# Design review: a nanobody against an AAA domain-containing protein

The target is an AAA domain-containing protein from Sordariomycetes.

Target sequence: MSHREPVNIYIVGAQCTGKTTLFNALWPSFRSSHDTVSPPGIIEERARIVHKVHKFTADDIISSSDRCLQLQSLILHAQHDAETEALRDSQWIISDRSGLDPIVYAHRHLGPKTAANMMKSAAWRELRPRMEKSLIFVCEPGADWLVDDGLRLVPRDREDWDGIHRDFCQVLEQTGLRYEIVPCEMLGIGERMAFVWSKWREAMGDDRNDLINKVNRATRGDPQ

Starting nanobody, numbered sequentially along the chain: QVKLQESGGGLVQPGESLTLSCAVSVRIGSNWILGWYRQAPGKQREMVASIFDDGYTIYLDSVKGRFTVSRDNTKNTVKLQMNSLKPEDTAIYYCNAIRNGLRAINEYWGQGTQVTVSS

This is the structural model for those sequences.
């Protein structure tokens, strides 16, 4: 019997796919647990902070492909630094986005050669092995607004949304990283959390007996 | 306060070399990104080179192979080696530093140093 380190969780994907909602619901459930698993380190989306710097420089400097590359590279390195800091005090992490996200956006907007060059950085070379041993969830773009309308979506916005999703999957496959799709048909936050928990328990080597015993004690109200 | 002070600018002939240096007034660490921007008359400021603590570099396409950015964290400096200079490289060159903190990102600029390439 071994008590292995908890498996990291990365939640990635295109914008407006419910990633942050799932992330915000998910990490507290692990911190409130009374099982033998230590609390995870929490990594909030790094792009939000880096974009504030980018906005400041826009007044002085026009955005260019080189400045856009600097932005994605800053996000990649910010993710690396955030993971390093979190793992000083925690054995594992749950992250809103990953080091892959800026590489996918560079691939999409600047081309595959640029993405390949980013992958030569020490930051990526340190992040990739951790991601390889982790659960990566790609949140699929929602399809409910297509169903409600019955009309074809305006292709430009929907095409970009679907295109970004395809690029995430393509880059994950090209880098040899395994991933799970969080289906857009999972509309409820409880269902999405249960999906992540199920995959996490499976990756942990099926410590099911300990969890079952904990649940059973909680529901039975153990006799004296 | 963080201050950046450039040096090494001047007037040179085409094909010659210059080394720009920038001193940062505080200790720079692994979460600092250092680099150089330039602004030619009537043009907007553009990134020339950027260097991360892990050695990852970004260069403006027109200077690749001619310019080399480097940093020395123990001396709190960033340098730009500019070889094979062309009249198109004439600009004010600005040192740039970004502190990539976990909760906040700060960006700092030098006052600039003139580089003029003429026959």
């Amino acid at each position: 019997m071994s008590h292995r380190e908890p498996v990291n969780i990365y939640i990635v994907g295109a914008q407006c796919t419910g990633k942050t909602t799932l992330f915000n619901a998910l990490w507290p459930s692990f911190r409130s647990s009374h099982d033998t698993v230590s609390p995870p380190g929490i990594i909030e989306e790094r792009a939000r902070i880096v974009h504030k710097v980018h906005k400041f420089t826009a007044d002085d400097i026009i955005s260019s492909s080189d400045r856009c590359l600097q932005l994605q590279s800053l996000i990649l390195h910010a993710q690396h630094d955030a993971e390093t800091e979190a793992l000083r005090d925690s054995q594992w992490i749950i992250s809103d986005r990953s080091g892959l996200d800026p590489i996918v956006y560079a691939h999409r907007h600047l081309g595959p050669k640029t993405a390949a060059n980013m992958m030569k950085s020490a930051a990526w070379r340190e992040l990739r092995p951790r991601m390889e041993k982790s659960l990566i969830f790609v949140c699929e773009p929602g399809a409910d607004w297509l169903v409600d309308d019955g009309l074809r979506l305006v292709p430009r916005d929907r095409e970009d949304w679907d295109g970004i999703h395809r690029d995430f999957c393509q880059v994950l496959e090209q880098t040899g990283l395994r991933y799970e799709i969080v289906p857009c048909e999972m509309l409820g936050i409880g269902e999405r959390m249960a999906f992540v928990w199920s995959k996490w328990r499976e990756a942990m080597g099926d410590d099911r007996n300990d969890l079952i015993n904990k649940v059973n004690r909680a529901t039975r109200g153990d006799p004296q | 306060q963080v201050k950046l002070q450039e040096s090494g600018g001047g007037l040179v002939q085409p094909g010659e070399s210059l080394t720009l240096s920038c001193a940062v007034s505080v200790r720079i660490g692994s979460n600092w990104i250092l680099g150089w921007y330039r602004q030619a008359p009537g043009k907007q400021r553009e990134m020339v080179a950027s260097i991360f603590d892990d050695g990852y570099t970004i260069y403006l396409d027109s200077v690749k192979g001619r310019f080399t950015v480097s940093r020395d964290n123990t001396k709190n400096t960033v340098k730009l080696q500019m070889n094979s200079l062309k009249p198109e490289d004439t600009a004010i060159y600005y040192c740039n530093a970004i502190r990539n903190g976990l909760r906040a990102i700060n960006e700092y600029w030098g006052q600039g140093t003139q580089v003029t390439v003429s026959s």

All structures and binding changes here are computed predictions, and none has been checked by measurement.

## 1. Isoleucine 58 to valine

With isoleucine 58 to valine, predicted binding drops sharply. In the parent sequence, Ile58 of CDR2 rests against the target's Leu69 and Gln70, whereas the variant has no reliable pose. Valine is only one carbon smaller, which suggests that reach matters here.

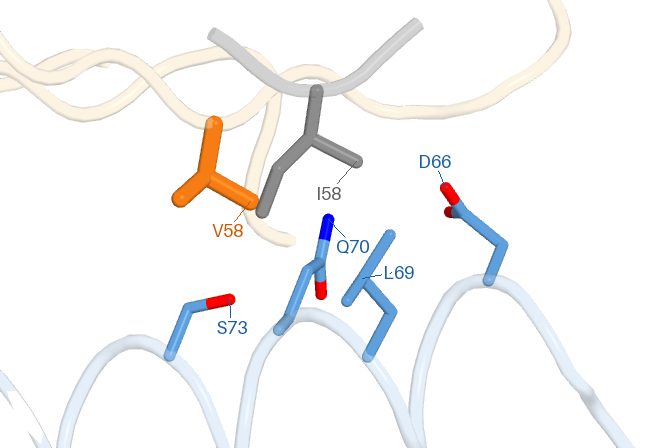
Isoleucine 58 to valine, with the old side chain gray, the new one orange, and target residues Asp66, Leu69, Gln70 and Ser73 blue. Only one of the repeated predictions is pictured each time, with dashes for its possible hydrogen bonds; the text follows the consensus of the predictions, so the two can differ.

## 2. Asparagine 100 to isoleucine

Swapping asparagine 100 to isoleucine is expected to leave the binder holding the target far less tightly. Asn100 in CDR3 only grazes a patch that includes the target's His77, Ala78 and Asp81. The variant cannot be placed with confidence, perhaps because a branched hydrophobic group suits this partly polar spot poorly.

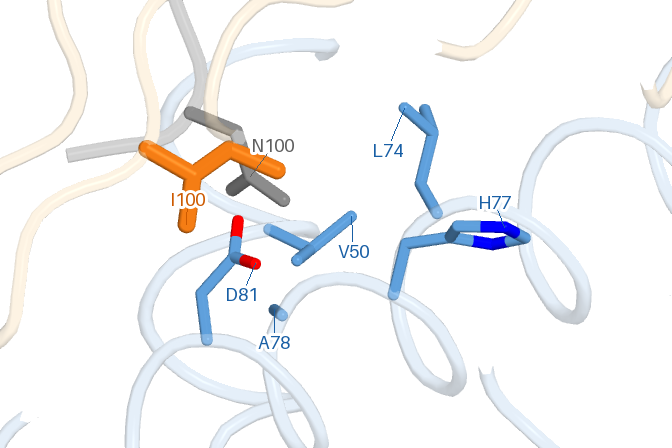
Asparagine 100 to isoleucine, with target Val50, Leu74, His77, Ala78 and Asp81.

## 3. Serine 50 to glycine

Consider serine 50 to glycine, which greatly worsens modelled binding. Ser50 in CDR2 hydrogen-bonds to the target's Gln70, and no dependable pose emerges with glycine. Losing the hydroxyl or loosening the backbone could be responsible.

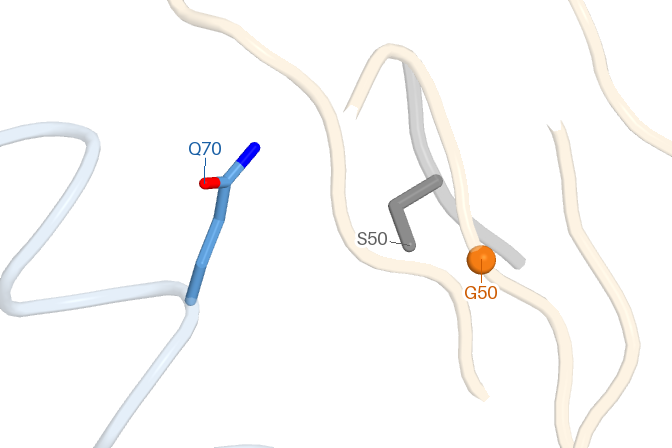
Serine 50 to glycine, with target Gln70.

## 4. Isoleucine 58 to alanine

Predicted binding for the isoleucine 58 to alanine variant is far weaker than for the parent sequence. Alanine removes most of the side chain that meets the target's Leu69 and Gln70, and the pose becomes uncertain, as with valine.

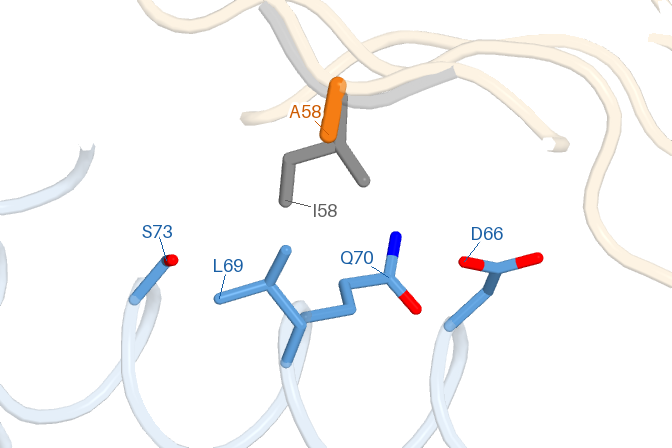
Isoleucine 58 to alanine, laid onto the earlier pose, with target Asp66, Leu69, Gln70 and Ser73.

## 5. Tyrosine 56 to phenylalanine

Carrying tyrosine 56 to phenylalanine, the binder is predicted to attach much more firmly. Tyr56 in CDR2 hydrogen-bonds to the target's Ser73 and lies against Ser73, His77, Met118 and Ser121. Without its hydroxyl, the ring only brushes target Ser73, His77 and Asn117.

Elsewhere, binder Asn100 gains a hydrogen bond to target Asp81, while binder Asn31 and Ile98 settle against target Asp81 and His54, respectively. Framework residues Tyr37 and Met47 lose some contacts. The benefit may come from this redistribution more than from the ring itself. The swap joins the parent sequence.

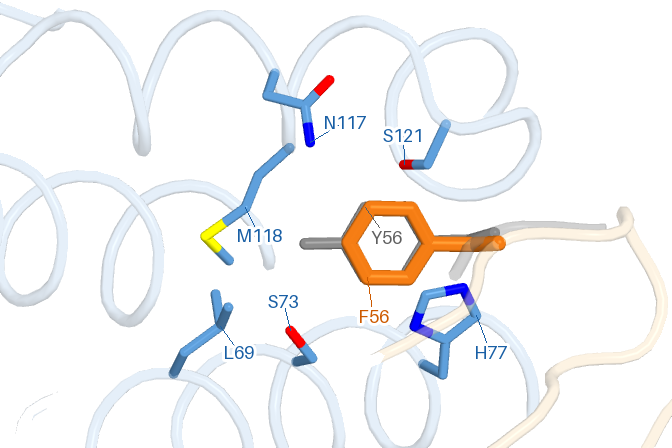
Tyrosine 56 to phenylalanine, with target Ser73, His77, Asn117, Met118 and Ser121.

## 6. Glycine 55 to aspartate

With glycine 55 to aspartate, computed binding goes up. Gly55 in CDR2 has no steady partner, but aspartate forms a salt bridge with the target's Arg125, a plausible source of the gain. Binder Asp53 also takes over from Asp54 at target Ala122, and binder Phe56 settles onto target Ser73. This swap is carried forward alongside Phe56.

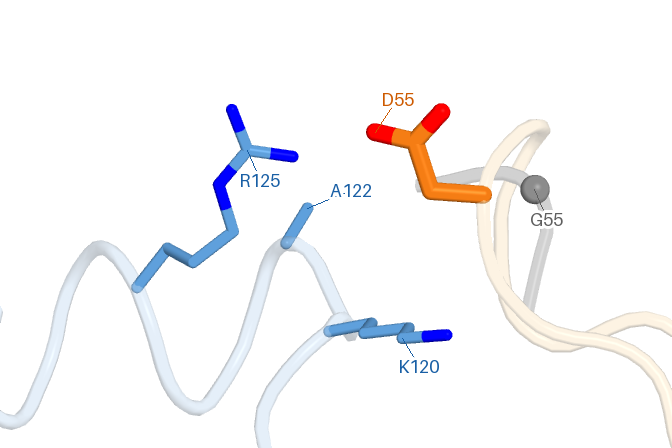
Glycine 55 to aspartate, with the old binder laid onto the new pose beside target Lys120, Ala122 and Arg125.

## 7. Isoleucine 33 to leucine

Swapping isoleucine 33 to leucine is expected to loosen binding greatly. Ile33 in CDR1 skims the target's Leu74 and His77, while leucine presses against Gln70 and Leu74. The pose shifts, and although new contacts form, binder Asn31 loses target Asp81 and binder Asp53 loses its hydrogen bond to target Ala122. Leucine's different branching may push the binder out of a better overall fit.

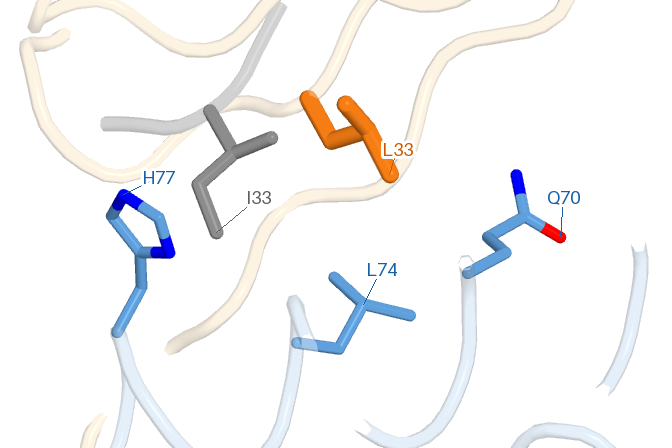
Isoleucine 33 to leucine, with target Gln70, Leu74 and His77.

## 8. Phenylalanine 52 to tyrosine

Consider phenylalanine 52 to tyrosine, which severely weakens predicted binding. Phe52 in CDR2 sits against the target's Ser73, Leu74 and His77. The variant adopts a different pose, with its tyrosine hydrogen-bonding to target Ser29 and the Ala25 backbone, and touching Gly190 and Met193. The original site probably has little room for the hydroxyl.

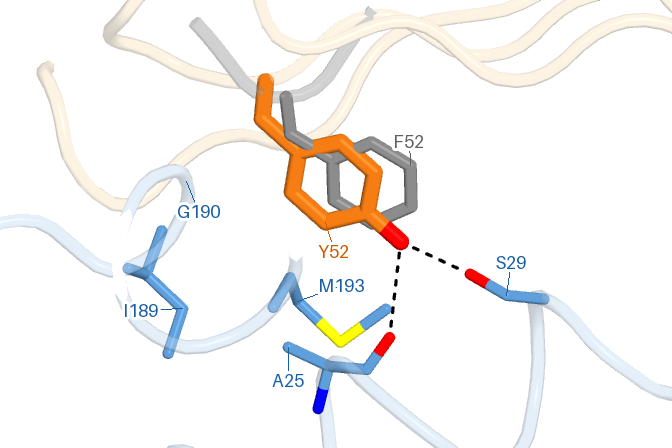
Phenylalanine 52 to tyrosine, with the old binder laid onto the new pose beside target Ala25, Ser29, Gly190 and Met193.

## 9. Leucine 102 to lysine

Modelled binding for the leucine 102 to lysine variant is far below that of the parent sequence. Leu102 in CDR3 nestles among the target's Ile43, Ala82, Glu85 and Ala86, and its backbone hydrogen-bonds to Arg46 and Glu85. Lysine keeps only the packing against Glu85, with no salt bridge. This largely nonpolar pocket appears to accommodate a charge poorly.

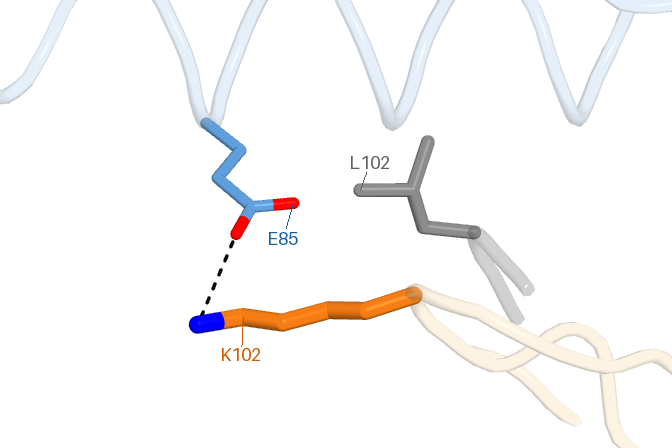
Leucine 102 to lysine, with the old binder laid onto the new pose beside target Glu85.

## 10. Asparagine 100 to aspartate

Carrying asparagine 100 to aspartate, the binder is predicted to attach much less firmly. In the current parent sequence, Asn100 touches the target's Ala78 and hydrogen-bonds to Asp81. The variant finds no convincing pose, plausibly because it replaces a hydrogen-bond donor with a negative charge beside that target aspartate.

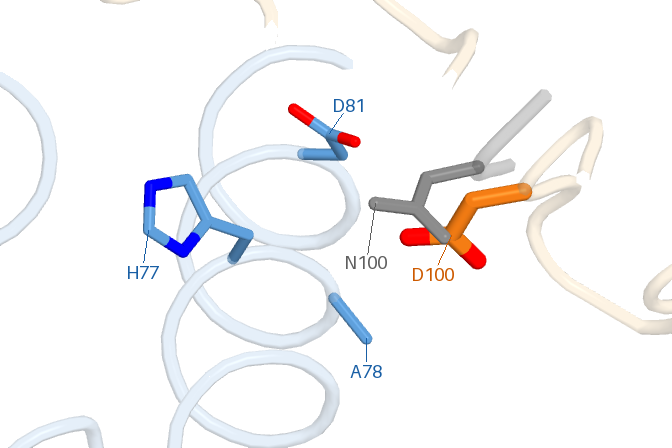
Asparagine 100 to aspartate, with target His77, Ala78 and Asp81.

## 11. Isoleucine 58 to arginine

With isoleucine 58 to arginine, computed binding falls steeply. The fit against the target's Leu69 and Gln70 gives way to an uncertain pose, despite the target's acidic Asp66 nearby. Together with valine and alanine, this suggests a need for both isoleucine's size and its nonpolar character.

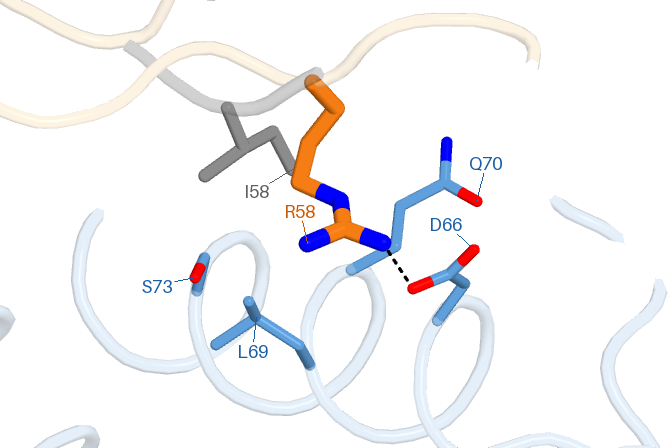
Isoleucine 58 to arginine, with target Asp66, Leu69, Gln70 and Ser73.

## 12. Phenylalanine 56 to histidine

Swapping phenylalanine 56 to histidine is expected to leave binding about as tight. Phe56 now lies against the target's Ser73, His77, Asn117, Met118 and Ser121. Histidine gives up Asn117 and Met118 but hydrogen-bonds to Ser73 and His77, apparently an even trade. The parent sequence keeps phenylalanine.

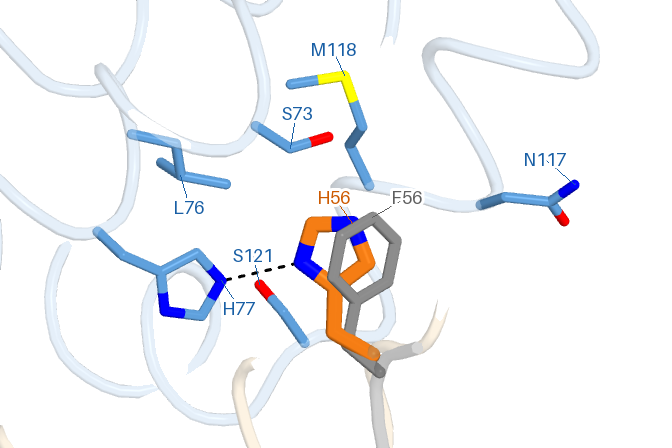
Phenylalanine 56 to histidine, with target Ser73, His77, Asn117, Met118 and Ser121.

## 13. Leucine 102 to phenylalanine

Consider leucine 102 to phenylalanine, which worsens predicted binding. The new residue occupies much the same pocket and keeps its backbone hydrogen bonds, but meets target Ile42 instead of Ile43. Neighbouring binder Gly101 loses its backbone hydrogen bond to target Arg46, so the bulkier ring may displace the loop.

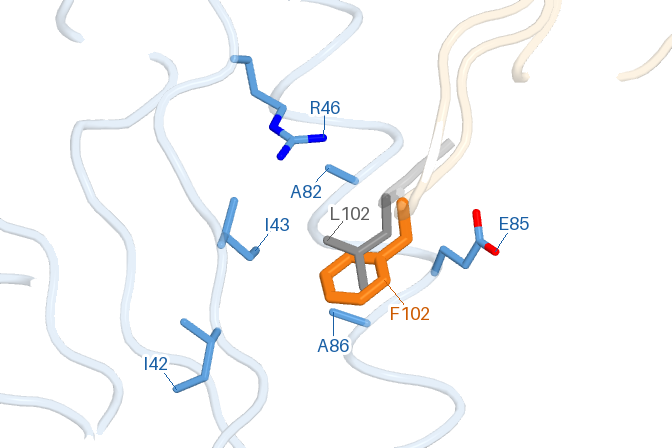
Leucine 102 to phenylalanine, with target Ile42, Ile43, Arg46, Ala82, Glu85 and Ala86.

## 14. Serine 30 to asparagine

Modelled binding for the serine 30 to asparagine variant seems level with the parent sequence. Either residue at this CDR1 position scarcely reaches the target's Asp81. Binder Asp53 gains a hydrogen bond to target His77 without evident benefit, and serine stays.

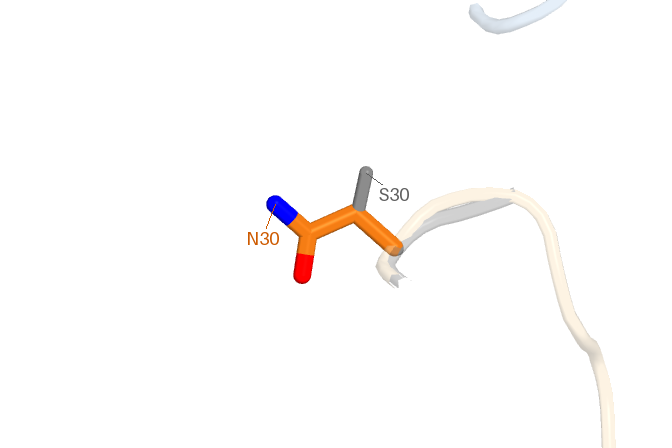
Serine 30 to asparagine, with no target residue close enough to be drawn.

## The resulting design

The best design combines tyrosine 56 to phenylalanine with glycine 55 to aspartate. It has a confidently modelled interface and is predicted to bind far better than the starting nanobody.

Final sequence: QVKLQESGGGLVQPGESLTLSCAVSVRIGSNWILGWYRQAPGKQREMVASIFDDDFTIYLDSVKGRFTVSRDNTKNTVKLQMNSLKPEDTAIYYCNAIRNGLRAINEYWGQGTQVTVSS

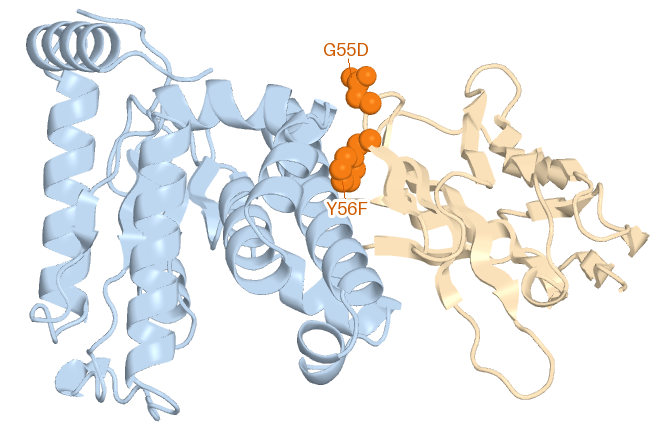
The final complex, with the target pale blue, the binder pale orange, and the changed side chains Asp55 and Phe56 as orange spheres.

## What this target wants

In CDR2, the predictions favor closely fitted side chains along the target helix from Leu69 to His77: Phe52, Ile58, and phenylalanine or histidine in preference to tyrosine at position 56. They also favor aspartate at binder position 55, facing target Arg125.

In CDR3, they favor the neutral amide of Asn100 beside target Asp81, and Leu102 in the target pocket around Ile43, Ala82 and Ala86, with the loop backbone bonded to target Arg46 and Glu85.

On the binder, the predictions argue against shrinking or charging position 58, adding a hydroxyl at 52, placing isoleucine or aspartate at 100, and adding charge or bulk at 102. Glycine at 50 and leucine at 33 also fare poorly, so even small swaps deserve caution at this interface.